The target is a DUF2849 domain-containing protein from Paracoccaceae.

Target sequence: MSDPVYKIVTANALTSGDVVYLTGSDDWSPEIVEAEFIDDAEHAESRLVAAQRQTHLVVGPYLADVTITANGPVPVTRREALRASGPSIAFGAESASRPTAIAAE

Starting minibinder sequence: PSLKETIDSIIYSVYEDLEKMFDFAQELQAKGKDPKLVEELEENVARLSFEFQKVVYIMNKLQ

Modelled complex:
């Protein structure tokens, strides 16, 4: 039995650039665990439209998919996984294994 | 335009282009292009996005 998929609204904070998530309390949190998890498509769209009006608070709000696991919300796409966890030294390690990353220009 | 208006304009413009880069990477993934290279593209666009967050923070402090 597969885990259900929920929608969340995510954006970047205009004042800090932080990745943020719309909560059920109509504020924005950097913690994905605090996001409002939405299972109804019309409700998700309504929340997105409301977020799009908050141009003085956030930049580029959009709907993303998560599943809820015993360890908390898990983004469905790689993009959202990277946004939630932030960049790590793994980016450099993966690039260093390519011929172009090994060779000097 | 005011300093604040200039800063906000830069922020919106850069995030618009970052979004285009993520969309392009997803398009390449869907087309089955070199998966390892596409993954590296996604990771580096994510890195650009996080470095830009630092720029946003600094620009707003200069306000």
């Amino acid at each position: 039995m597969s885990d259900p998929v929920y929608k969340i609204v995510t954006a970047n904070a205009l004042t800090s650039g932080d990745v943020v998530y719309l909560t059920g309390s109509d504020d924005w949190s950097p913690e994905i665990v605090e996001a409002e998890f939405i299972d109804d498509a019309e409700h998700a769209e309504s929340r997105l439209v409301a977020a799009q009006r908050q141009t003085h608070l956030v930049v580029g709000p959009y709907l993303a998919d998560v599943t809820i696991t015993a360890n908390g919300p898990v983004p469905v796409t790689r993009r959202e996984a990277l946004r939630a966890s932030g960049p790590s030294i793994a980016f450099g390690a993966e690039s260093a294994s390519r011929p172009t990353a090994i060779a000097a220009e | 335009p005011s300093l604040k208006e200039t800063i906000d304009s830069i922020i919106y413009s850069v995030y618009e282009d970052l979004e285009k880069m993520f969309d392009f990477a997803q398009e390449l993934q869907a087309k089955g292009k070199d998966p390892k290279l596409v993954e590296e593209l996604e990771e580096n666009v994510a890195r650009l996005s996080f470095e830009f967050q630092k720029v946003v923070y600094i620009m707003n402090k200069l306000q």

The structures and effects on binding described here are a prediction model's estimates, presumably sensible ones, and none was measured.

## Candidate 1: p.Tyr12Leu

With p.Tyr12Leu in its first helix, the binder was predicted to bind worse than the starting sequence. Tyr12 had hydrogen-bonded to the backbone of target Thr55 and rested against target Val59. Leucine cannot make that bond, but the candidate could not be placed reliably on the target, so the cause remained uncertain. The start stayed on as the parent sequence.

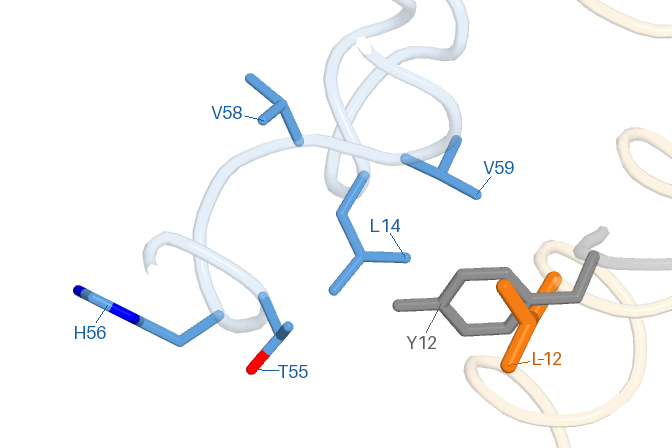
The p.Tyr12Leu site, with the old side chain gray, the new one orange, and target Leu14, Thr55, His56, Val58 and Val59 blue. Here and below, any dashes link polar atoms that lie close in one sampled model; a bond that most other predictions lack is treated as absent in the text.

## Candidate 2: p.Glu42Phe/p.Glu43Val

The second-helix pair p.Glu42Phe/p.Glu43Val made the modelled interaction far stronger. Both glutamates had formed salt bridges with target Arg78. Phe42 instead lay against target Arg78, Arg79 and Leu82, while Val43 only grazed Arg78 and Leu82, and binder Asp23 gained a salt bridge to Arg79. Arginine's flat guanidinium and aliphatic stem can both support an aromatic ring, which may explain the gain, although neither mutation was tried alone. This became the parent sequence.

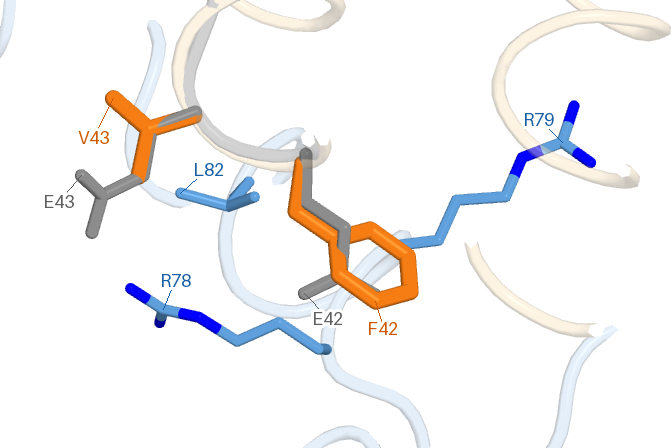
Target Arg78, Arg79 and Leu82 around p.Glu42Phe/p.Glu43Val, with the old binder superimposed on the new pose.

## Candidate 3: p.Phe42Lys

Computed binding went down sharply with p.Phe42Lys, and Phe42 was kept. No trustworthy pose emerged for this candidate. Presumably it was costly both to remove the ring from target Arg78, Arg79 and Leu82 and to bring a positive charge near the arginines.

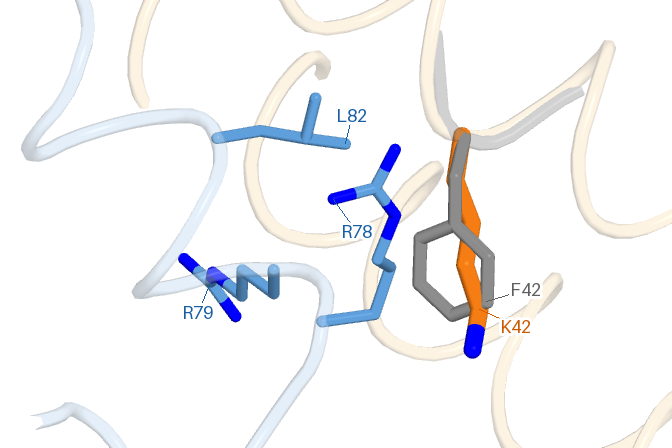
The p.Phe42Lys candidate overlaid on the earlier pose, beside target Arg78, Arg79 and Leu82.

## Candidate 4: p.Glu19Asn

In the first helix, p.Glu19Asn was favored by the calculation and carried forward. Glu19 had formed a salt bridge with target Arg79 in the starting complex, but hardly reached it in the parent sequence. The shorter, neutral asparagine made a hydrogen bond to that arginine, suggesting that placement mattered more than charge here.

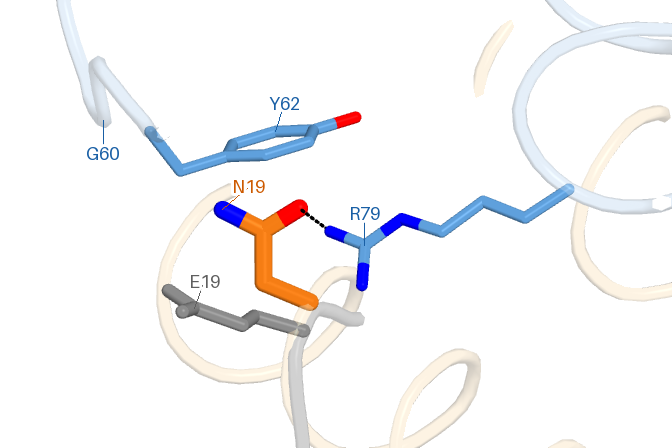
A view of p.Glu19Asn with target Gly60, Tyr62 and Arg79.

## Candidate 5: p.Ile11Ala/p.Tyr15Met

Combining p.Ile11Ala/p.Tyr15Met in the first helix left computed binding about level. Ala11 only brushed target Leu14, where isoleucine had made close contact. Met15 still met target Val59 but lost the tyrosine's contact with Asn12 and its bond to the Gly17 backbone. Shifts elsewhere, including a new hydrogen bond from binder Gln26 to target Arg79, may have compensated. Neither mutation was kept.

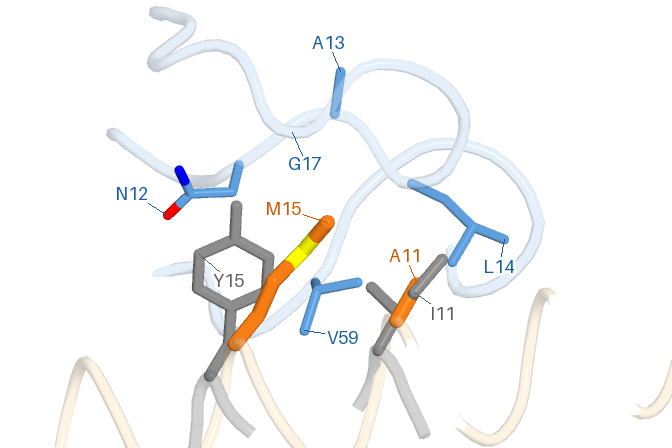
The p.Ile11Ala/p.Tyr15Met pair beside target Asn12, Ala13, Leu14, Gly17 and Val59.

## Candidate 6: p.Tyr15Phe

The candidate carrying p.Tyr15Phe was predicted to bind better and became the parent sequence. Removing the hydroxyl gave up the hydrogen bond to the backbone of target Gly17, but the ring now sat against that glycine as well as target Asn12 and Val59. Glycine leaves its backbone exposed, and a plain ring may fit that surface more comfortably. Binder Gln26 also picked up a hydrogen bond to target Arg79.

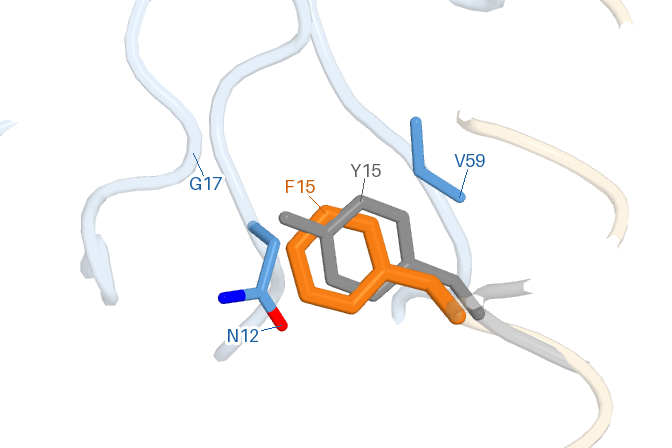
Target Asn12, Gly17 and Val59 at the site of p.Tyr15Phe.

## Candidate 7: p.Glu39Trp/p.Phe42Thr

On the second helix, p.Glu39Trp/p.Phe42Thr was predicted to be severely damaging and was dropped. Trp39 leaned on target Arg78 in place of the glutamate's salt bridge, while the small Thr42 scarcely reached target Arg78, Arg79 and Leu82. The result agreed with p.Phe42Lys in pointing to the ring's importance, but the lost salt bridge could also have contributed.

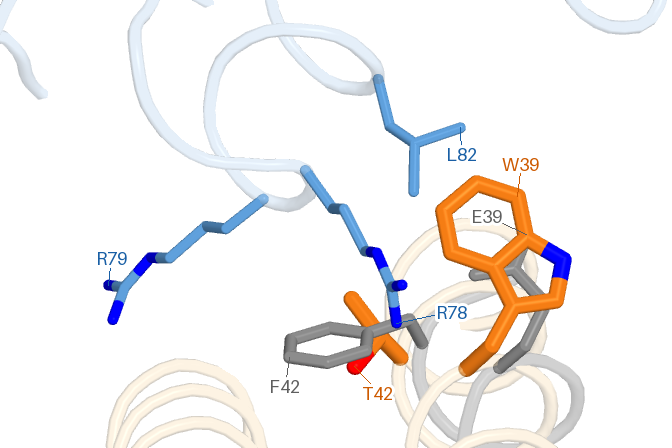
A close-up of p.Glu39Trp/p.Phe42Thr with target Arg78, Arg79 and Leu82.

## Candidate 8: p.Asp23Leu/p.Lys54Arg

The modelled interaction got weaker with p.Asp23Leu/p.Lys54Arg, one mutation in each helix. Leu23 offered target Arg79 only a glancing contact where aspartate had made a salt bridge, and binder Gln26 lost its hydrogen bond to the same arginine. Neither lysine nor arginine at binder position 54 engaged the target steadily, so position 23 was the likelier cause, though it was not isolated. The parent sequence was retained.

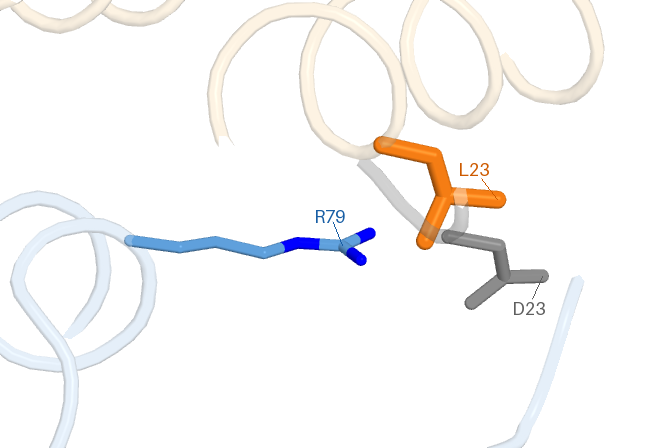
The p.Asp23Leu mutation next to target Arg79.

## Candidate 9: p.Gln26Glu

Computed binding went up with p.Gln26Glu in the first helix, and the mutation joined the parent sequence. Glutamate, nearly the same shape as glutamine, stayed against target Arg79 and turned the hydrogen bond into a salt bridge. With binder Asn19 and Asp23 already there, the added charge plausibly completed a polar cradle for the arginine. Binder Phe22 also came into contact with target Arg83.

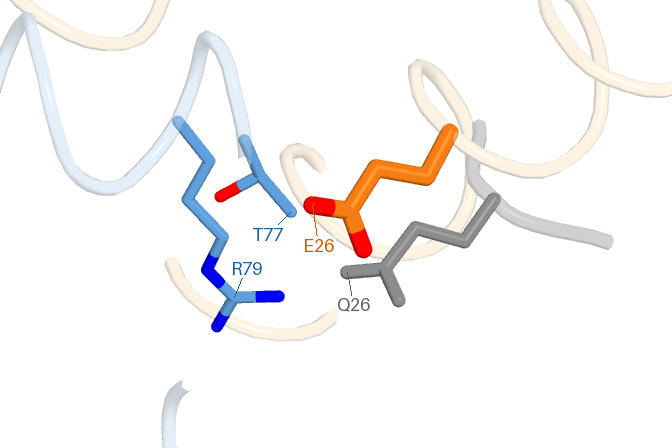
Target Thr77 and Arg79 alongside p.Gln26Glu.

## Candidate 10: p.Tyr12Val

The mutation p.Tyr12Val was predicted to be tolerated, without benefit, and was not adopted. Valine kept the contact with target Val59 but gave up those with Leu14 and Thr55, including the backbone hydrogen bond. That bond therefore looked dispensable in this background. The contacts did not explain why leucine had fared worse, though it had been tried in a different parent sequence.

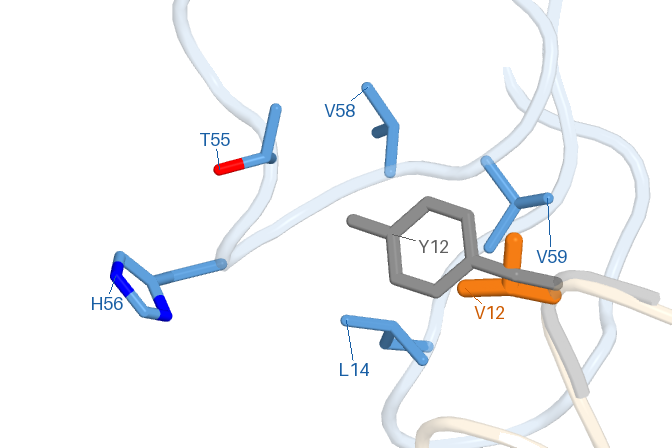
The p.Tyr12Val site among target Leu14, Thr55, His56, Val58 and Val59.

## Candidate 11: p.Phe15Ser

The calculation disfavored p.Phe15Ser, so Phe15 stayed. Serine reached target Val59 but not Asn12 or Gly17, and binder Tyr12 and Phe22 lost their close packing with target Thr55 and Arg83, respectively. Taken with tyrosine, methionine and phenylalanine, this suggested that the site prefers a bulky, largely nonpolar side chain.

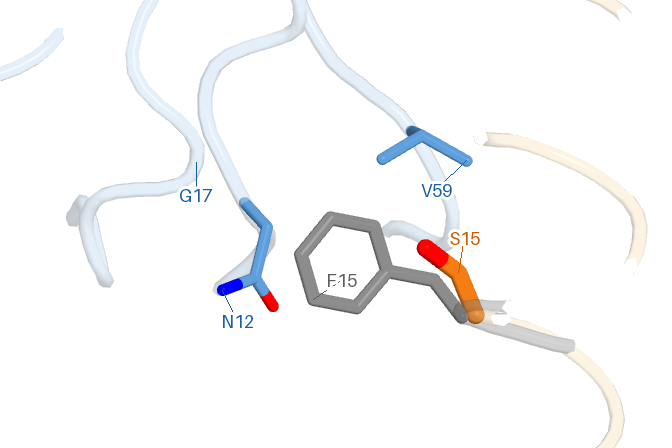
A view of p.Phe15Ser with target Asn12, Gly17 and Val59.

## Candidate 12: p.Asn60Gln

Near the end of the second helix, p.Asn60Gln made little difference to computed binding. Asn60 had hydrogen-bonded to the backbone of target Leu14 and Thr15. The longer glutamine preserved the bond to Leu14 and simply rested against Thr15, apparently an even exchange. The parent sequence kept its asparagine.

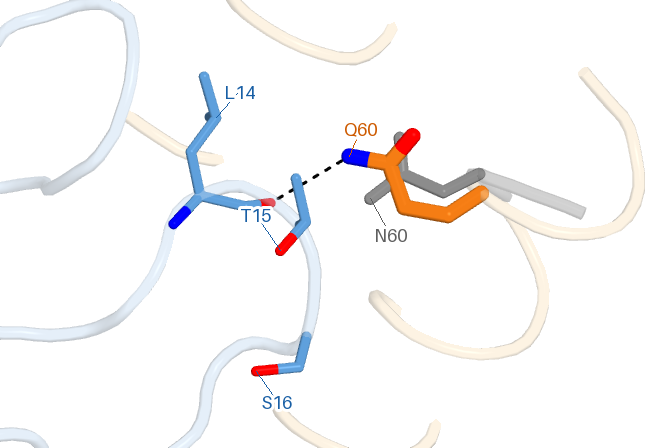
Target Leu14, Thr15 and Ser16 around p.Asn60Gln.

## Candidate 13: p.Glu51Arg

Reversing a second-helix charge with p.Glu51Arg left the modelled interaction essentially unchanged. Glu51 had no consistent partner, whereas Arg51 lay against target Phe91. Binder Arg47 lost its own contact with Phe91, so one arginine may merely have stood in for another. The mutation was not carried forward.

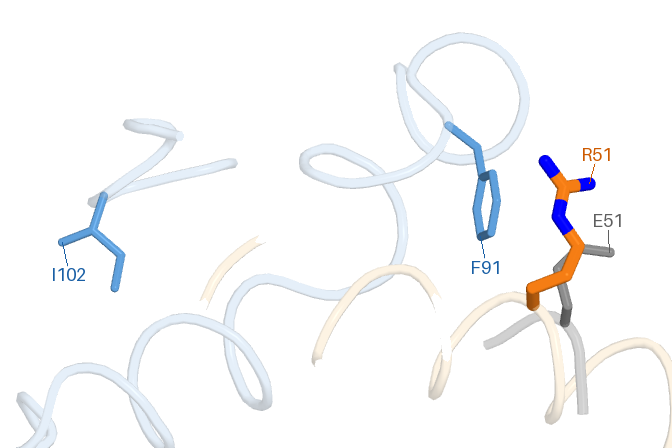
The p.Glu51Arg mutation with target Phe91 and Ile102.

## Candidate 14: p.Arg47Ile

One helical turn away, p.Arg47Ile was predicted to be neutral and was also set aside. Isoleucine lost the arginine's contact with target Phe91 and found no lasting replacement, which implied that this contact contributed little. Binder Phe22 also parted from target Arg83 at no evident cost.

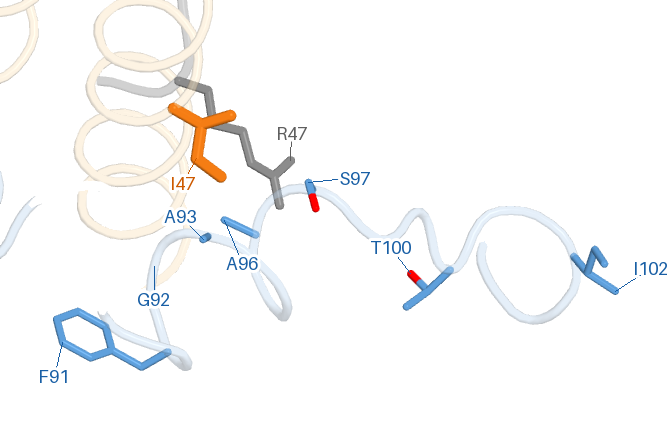
The p.Arg47Ile site with target residues including Phe91, Ala96, Thr100 and Ile102.

## Candidate 15: p.Tyr57Lys

Late in the second helix, p.Tyr57Lys was predicted to be advantageous and entered the parent sequence. Tyrosine had only skimmed target Ser16. Lysine ran along that serine, hydrogen-bonded to its backbone and formed a salt bridge with target Asp18. A flexible, positive side chain seemed to suit this polar edge well enough to outweigh losses elsewhere: binder Phe50 left target Arg83 and Gly86, and binder Gln53 lost its bond to the backbone of target Gly17.

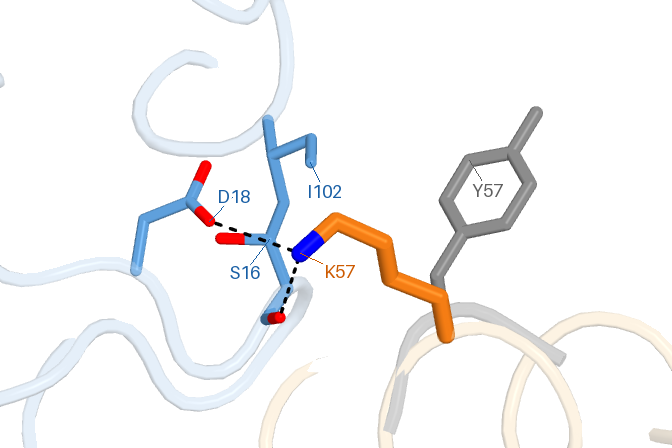
Target Ser16, Asp18 and Ile102 near p.Tyr57Lys.

## Candidate 16: p.Arg47Gln

With p.Arg47Gln, the binder was expected to bind about as well as the parent sequence, which stayed in place. Arg47 by now had no persistent target contact, and glutamine made none either. Binder Phe50 regained target Arg83 and Gly86, apparently to little effect.

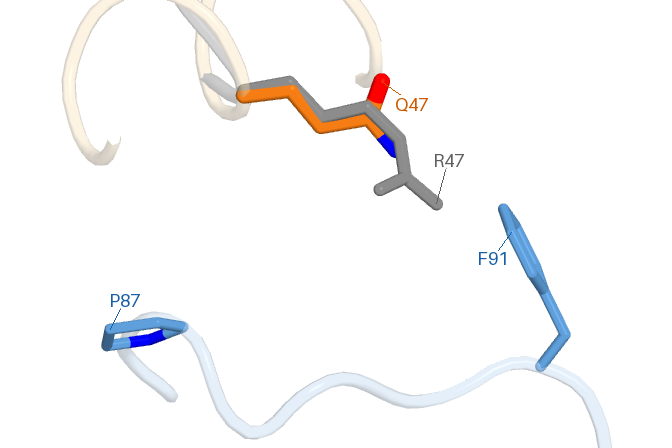
A close-up of p.Arg47Gln with target Pro87 and Phe91.

## Candidate 17: p.Tyr12Val

Tried again with Lys57 present, p.Tyr12Val was neither favored nor disfavored by the calculation. As before, valine held on to target Val59 while losing the contact and backbone bond with target Thr55. This supported the view that the tyrosine was replaceable in these later backgrounds, although Tyr12 was retained.

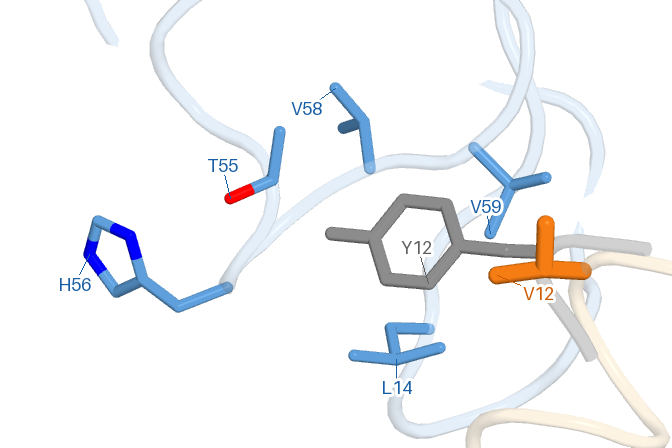
Target Leu14, Thr55, His56, Val58 and Val59 surrounding p.Tyr12Val.

## Candidate 18: p.Asp23Phe

Computed binding fell with p.Asp23Phe, and the aspartate was kept. The ring settled against target Tyr62 and Arg79, but the salt bridge to Arg79 disappeared, as did the hydrogen bond from binder Asn19. New contacts from binder Glu26 to target Thr77 and from binder Phe42 to target Leu82 did not make up the difference. As with leucine here, a nonpolar side chain probably disrupted the polar network around the arginine.

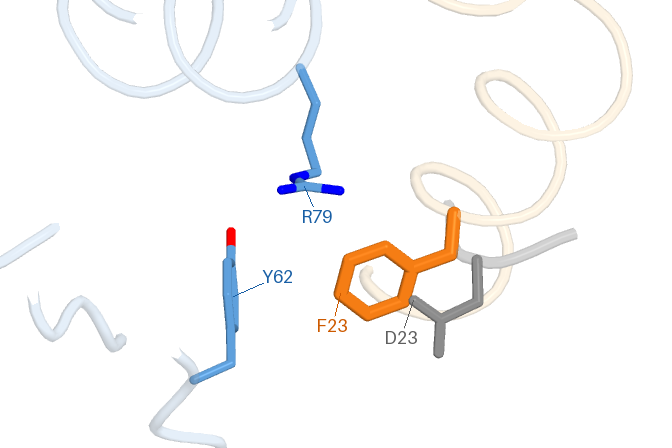
The p.Asp23Phe mutation beside target Tyr62 and Arg79.

## The overall best sequence

Candidate 15 ranked highest and was predicted to bind far better than the start, with a confidently modelled interface. It carried p.Tyr15Phe/p.Glu19Asn/p.Gln26Glu/p.Glu42Phe/p.Glu43Val/p.Tyr57Lys.

Final sequence: PSLKETIDSIIYSVFEDLNKMFDFAEELQAKGKDPKLVEELFVNVARLSFEFQKVVKIMNKLQ

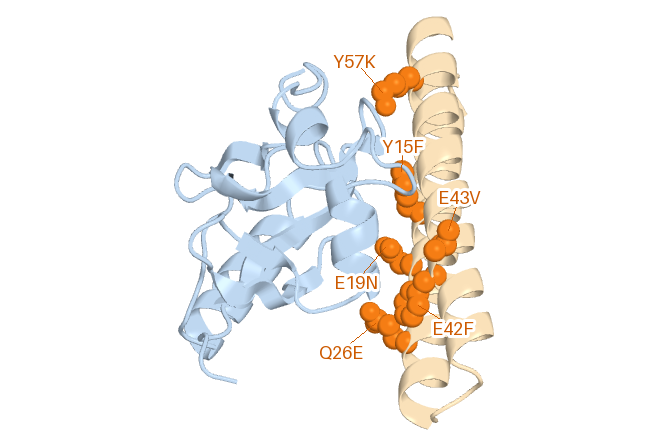
The whole final complex, with the target pale blue, the binder pale orange, and side chains that differ from the start as orange spheres.

## What the target wants from a binder

Around target Arg78 and Arg79, the predictions favored aromatic packing together with well-placed polar partners. Binder Phe42, introduced with Val43, covered both arginines, and both candidates that replaced it were strongly disfavored. Arg79 was best served by asparagine at binder position 19 and acids at 23 and 26, with Phe22 alongside, while binder Glu39 paired with Arg78.

Around the target stretch from Asn12 to Asp18, the predictions favored a nonpolar ring at binder position 15, against target Asn12, Gly17 and Val59, and a lysine at 57, reaching target Ser16 and Asp18. Either amide served at binder position 60 to bond to the loop's backbone. Binder Asp8, Phe22, Ala46, Phe50, Gln53 and Val56 also lined the interface but were never varied, so their preferences remained unknown.

Binder positions 47 and 51 tolerated the mutations tried, and position 12 accepted valine in later backgrounds, although leucine was disfavored at the start. The predictions argued for avoiding a positive charge, and probably a small side chain, at 42, a small polar residue at 15, and a hydrophobic replacement for the acid at 23.